User: The target is the endolytic peptidoglycan transglycosylase RlpA from Pseudomonadota.

Target sequence: MISGARLALFALAAAACVTASGVEARSAVRAQAGVASWYGPGFHGRTTANGERFNTHALTAAHRTLPFGTKVRVTNNSNGRSVVVRINDRGPYAGGRVIDLSNASARSIGLSGLAKVSLARM

Starting minibinder: DEEEYKARELIFDVKEYAAKFPELSRDERAEIYAAAYELFMEEGLSAEEVMALVKERVKELLA

Predicted starting complex, target first:
């Protein structure tokens, strides 16, 4: 194991991430498109990044950079259904994914795995 | 996906740890979450190893 090299990689990723993610995410959110997923089972009651408890039945979502409390309309591009969610968490970090939905939010737009979505800040 | 589920568990643990340090900035938190995900998913470190590195990084950021 080369822990020192991985810690250095950690630091380099941090610097690049802070600069690029902040600017691009904010600029793109007005008309952002990308892949959505949902949290999966078993996380109800865990503490989200804004300090509240994750409620799988609430219309909430994770986004990397939008301010907590931001309302976002999420449209499933395959069926045209949409839901308005409140951002209360950070993530996702897998490439190409732009939002992770609560279970209730995903169900309301017929999302059962991964789906292409369009995001519109309210 | 079992590996993605474990990553979500780890990231919740990291978020809870970082919450103990209100002096961390929004950007520093974003760094920690993203790097933890990469170390676990791309570099193949165990959750325990990732948490140890997160703790060291927090120490560095607050020094």

All structures and binding outcomes here are computed predictions, and none has been measured.

Is E4->H in the binder harmful or helpful to the complex?

Model: Harmful, with a large predicted loss of binding. E4, on the binder's first helix, forms a salt bridge with target R97. With histidine, the binder has no reliably modelled position on the target. Histidine is mostly uncharged, so losing the charge pair is a plausible cause.

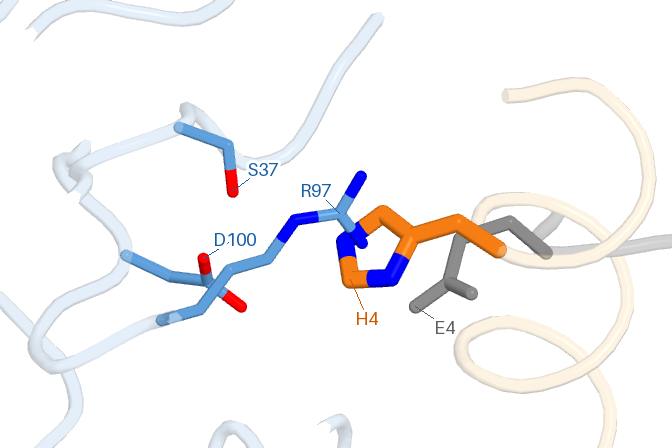
E4->H is shown with the old side chain in gray, the new one in orange, and target S37, R97 and D100 in blue. Each close-up shows one of several predicted models, with close polar atoms joined by dashes; the text goes by what most predictions agree on, which may be fewer bonds.

User: Weaker or stronger: the binder with Y37->I?

Model: Much weaker than the starting design, by prediction. Y37, on the second helix, rests against target loop residues Y93 and A94. The variant's placement is too uncertain to describe new contacts. Isoleucine is hydrophobic, but its short, branched shape probably cannot replace a broad ring.

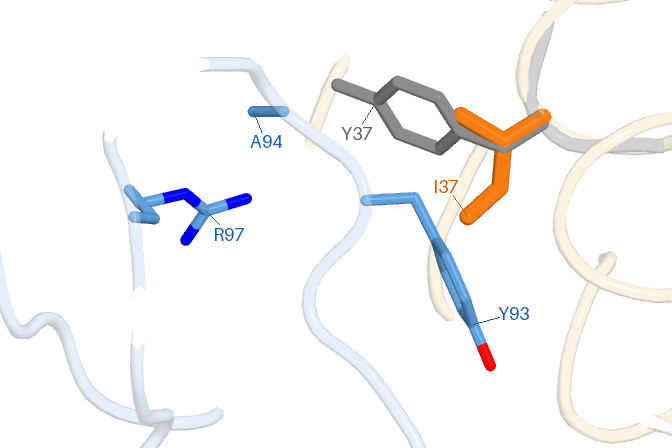
Y37->I is laid onto the earlier design's pose beside target Y93, A94 and R97.

User: Would you expect Y37->Q to help this binder engage the target?

Model: No, it is predicted to hinder engagement severely. The tyrosine's packing against target Y93 and A94 again gives way to an uncertain pose. Glutamine offers length and hydrogen bonding but, like isoleucine, has no ring, which suggests that the aromatic surface matters. The starting design remains the current lead.

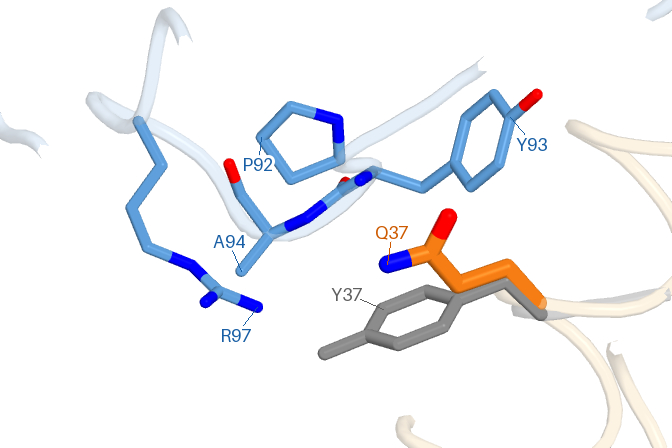
Y37->Q is laid onto the earlier design's pose beside target P92, Y93, A94 and R97.

User: I'm thinking about E43->K for the binder. Is it worth it?

Model: Probably, yes. A gain in binding is predicted. E43, on the second helix, only grazes target R6, whereas lysine lies against target L9, presumably using its hydrocarbon stem. Binder A34, A35 and E38 also gain contacts with target C17, A14 and A13, respectively, while binder K15 stops packing against target R90. The benefit may come from a closer fit along this hydrophobic target helix. The variant becomes the current lead.

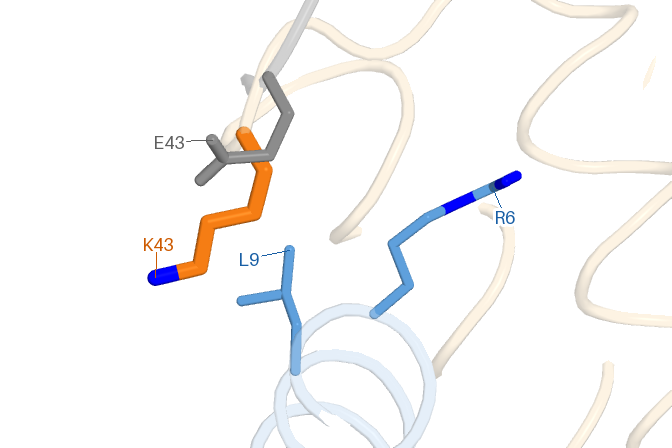
E43->K is shown with target R6 and L9.

User: Is the binder worse after R29->K than the current lead?

Model: No, it is predicted to bind better. Neither arginine nor lysine at this second-helix position keeps a consistent contact with the target, and elsewhere binder L39 loses its contact with target A13. The contacts do not explain the gain. The current lead now carries E43->K and R29->K.

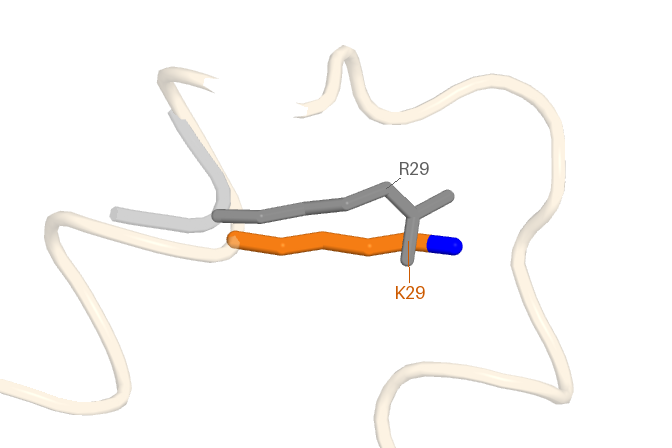
R29->K is shown with no target residue close enough to draw.

User: Is E4->V harmful or helpful to the complex?

Model: Harmful, as predicted binding drops sharply. The glutamate pairs with target R97, while the valine variant has no dependable pose. A short, nonpolar side chain cannot form that salt bridge, which likely accounts for the drop.

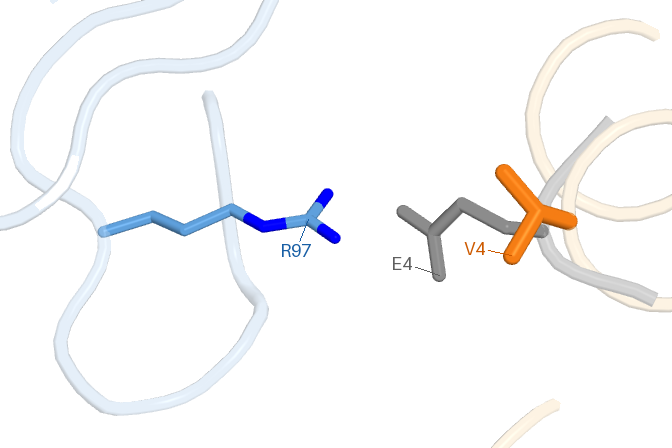
E4->V is laid onto the earlier design's pose beside target R97.

User: Weaker or stronger: the binder with E4->W?

Model: Far weaker in the prediction. Tryptophan does lie against target R97, replacing the salt bridge with packing. Aromatic rings can interact favorably with arginine, but here that appears to be a poor substitute for an opposite charge.

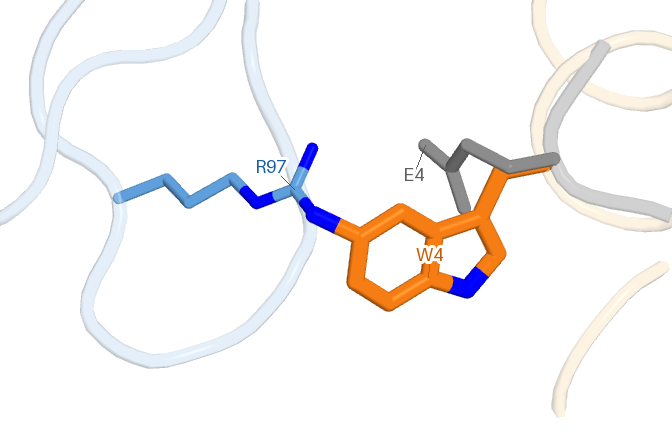
E4->W is shown with target R97.

User: Would you expect E4->R to help the binder engage the target?

Model: No, engagement is expected to suffer greatly. The salt bridge with target R97 is no longer possible, and no trustworthy arrangement of the complex emerges. Two arginines could repel each other, though the missing negative charge is what this variant shares with the histidine, valine and tryptophan variants. The current lead keeps E4.

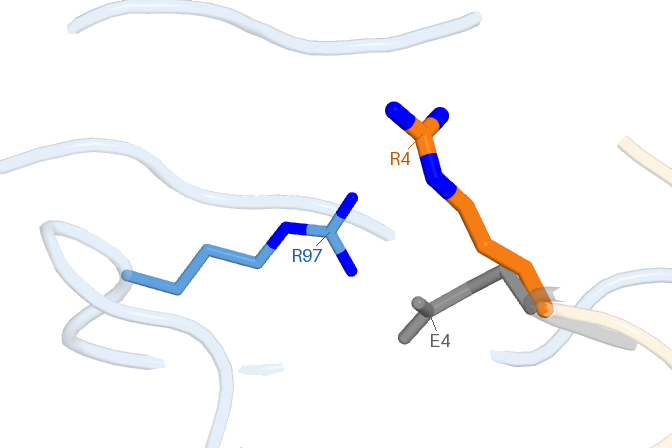
E4->R is laid onto the earlier design's pose beside target R97.

User: I'm considering Y33->W. Is it worth making?

Model: Probably not; binding is predicted to fall steeply. Y33, on the second helix, nestles against target loop residues A49, R90 and Y93. With tryptophan, the binder cannot be placed with confidence. The larger ring may not fit among those residues, so being aromatic does not seem sufficient here.

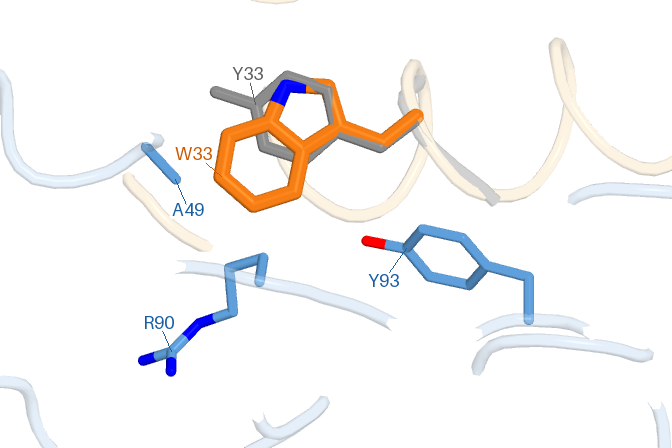
Y33->W is laid onto the earlier design's pose beside target A49, R90 and Y93.

User: Does L39->N make this a worse binder than the current lead?

Model: No, it is predicted to bind about the same. L39, on the second helix, makes hydrophobic contact with target L9 and F10, while the polar asparagine has no lasting target partner. The pose shifts, binder A34 loses target C17, and binder A35 loses target F10 and A14. The contacts leave it unclear why these losses cost so little. The mutation is not carried forward.

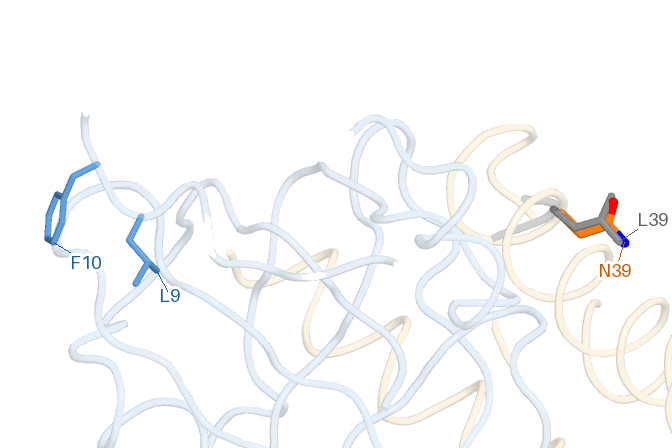
L39->N is shown with target L9 and F10.

User: Is R26->D in the binder harmful or helpful?

Model: Helpful, according to the prediction. Binder R26, on the second helix, only brushes target F68. Aspartate sits against F68 and forms a salt bridge with target R90. Reversing the charge likely helps by giving that target arginine a complementary partner. R26->D joins E43->K and R29->K in the current lead.

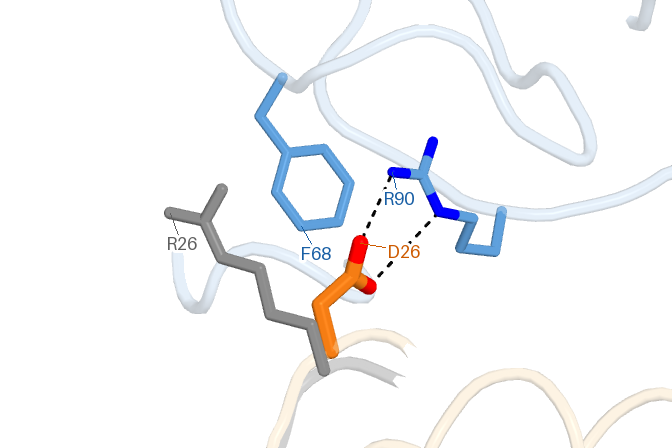
R26->D is shown with target F68 and R90.

User: Weaker or stronger: the binder with D13->E?

Model: Neither, as predicted binding is about level. D13, on the first helix, forms a salt bridge with target R46, whereas the longer glutamate makes only marginal contact with it. Binder E16 also pairs with R46 in the current lead, which may cushion the loss. D13 stays.

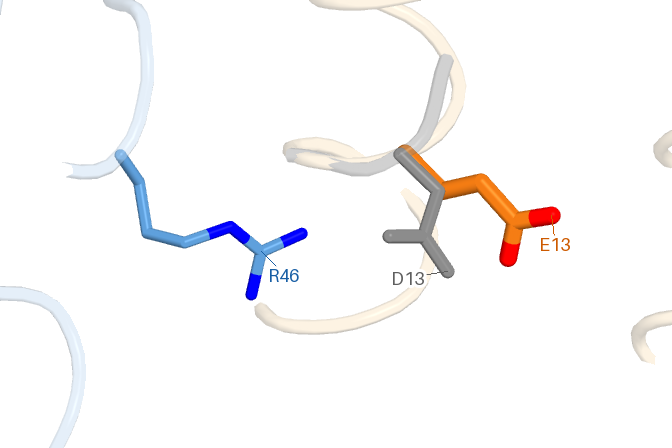
D13->E is shown with target R46.

User: Would you expect A34->V to help the binder engage the target?

Model: No, modelled engagement seems unaffected. Alanine at this second-helix position touches target C17 and Y93, and valine touches the same pair. There appears to be room for a slightly larger nonpolar group, but it finds no new partner. The current lead keeps A34.

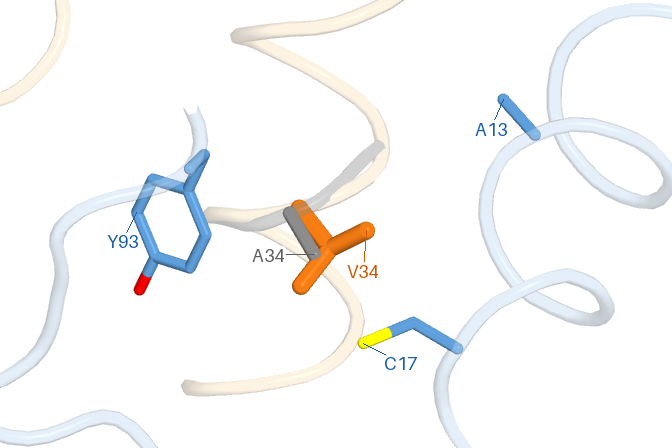
A34->V is shown with target A13, C17 and Y93.

User: I'm thinking about V54->Y. Is it worth it?

Model: Probably not; a large fall in binding is predicted. V54, on the third helix, just skims target F10, and tyrosine makes no consistent target contact. So small a contact change does not explain the result. The bulky ring might disturb packing among the binder's own helices, but that is conjecture.

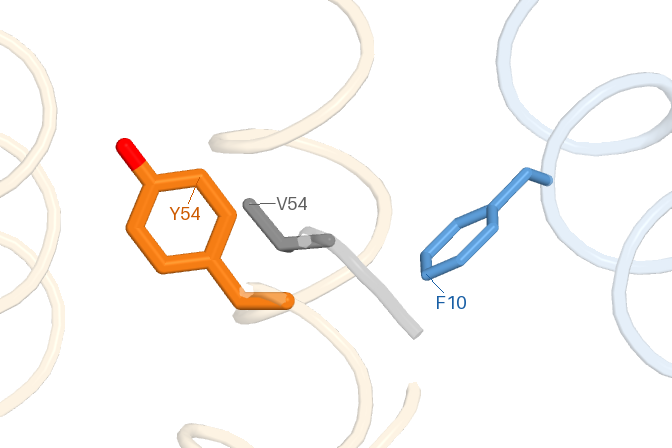
V54->Y is shown with target F10.

User: Is the binder worse after Y37->V than the current lead?

Model: Yes, it is predicted to bind far worse. Tyrosine covers both target Y93 and A94, while valine reaches only Y93. Binder D26 also loses its salt bridge with target R90, although binder K43 regains a contact with target L9 that the current lead lacks. As with isoleucine and glutamine, the missing ring is the likely problem, and it may help seat the whole second helix.

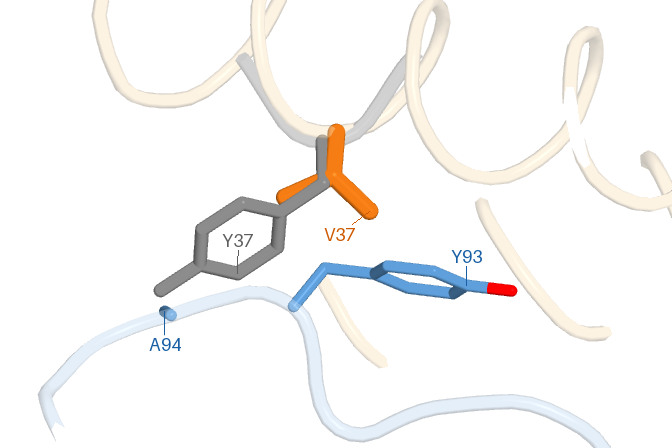
Y37->V is shown with target Y93 and A94.

User: Is E38->K harmful or helpful to the complex?

Model: Neither; it is predicted to be roughly neutral. E38, on the second helix, lies against target A13 and C17. Lysine keeps only A13, and binder A35 picks up a contact with A13 too. Neither side chain forms a salt bridge with the target, which may be why the charge matters little. The mutation is not kept.

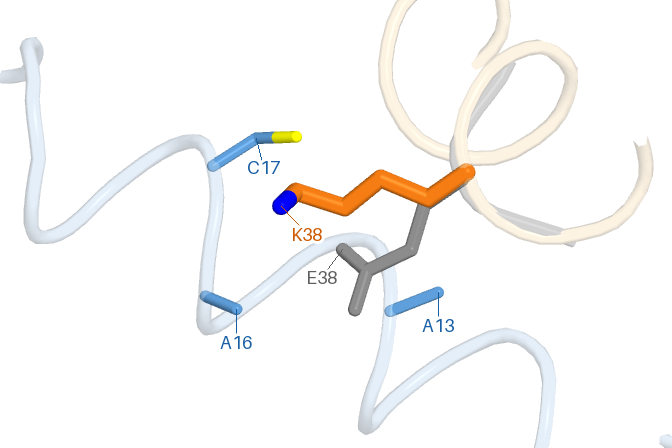
E38->K is shown with target A13, A16 and C17.

User: Which design is best overall?

Model: The one carrying R26->D, R29->K and E43->K. It is predicted to bind far better than the starting design, and its interface is modelled with confidence.

Final sequence: DEEEYKARELIFDVKEYAAKFPELSDDEKAEIYAAAYELFMEKGLSAEEVMALVKERVKELLA

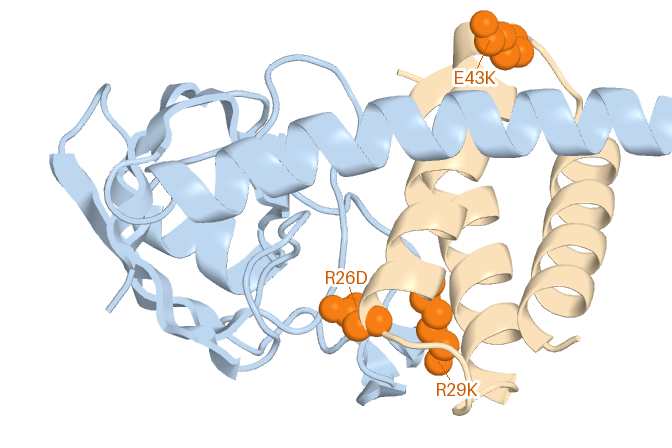
The final complex shows the target in pale blue and the binder in pale orange, with the side chains changed by R26->D, R29->K and E43->K as orange spheres.

User: What does this target want from a binder?

Model: The predictions favor acidic side chains facing the target's loop arginines, with binder E4 at target R97 and binder D26 at target R90. They also favor tyrosines at binder positions 33 and 37, both against target Y93.

The first helix supplies further modelled contacts, though most are not probed by mutation. Binder Y5 and F12 set their rings against target F43, and F12 also meets target Y39. Binder R8 and K15 pair with target D100 and D89, respectively, while binder D13 and E16 pair with target R46.

Along the target's hydrophobic helix, binder E31, A34, A35, E38, L39, L53 and R57 provide packing. This surface looks more tolerant, since A34->V, E38->K and L39->N each leave predicted binding about the same. Lysines at binder positions 29 and 43 are favored too, although neither holds a steady target contact in the final model.

The predictions argue against giving up the negative charge of binder E4, replacing Y37 with a smaller nonaromatic residue, enlarging Y33 to tryptophan, or putting tyrosine in place of V54.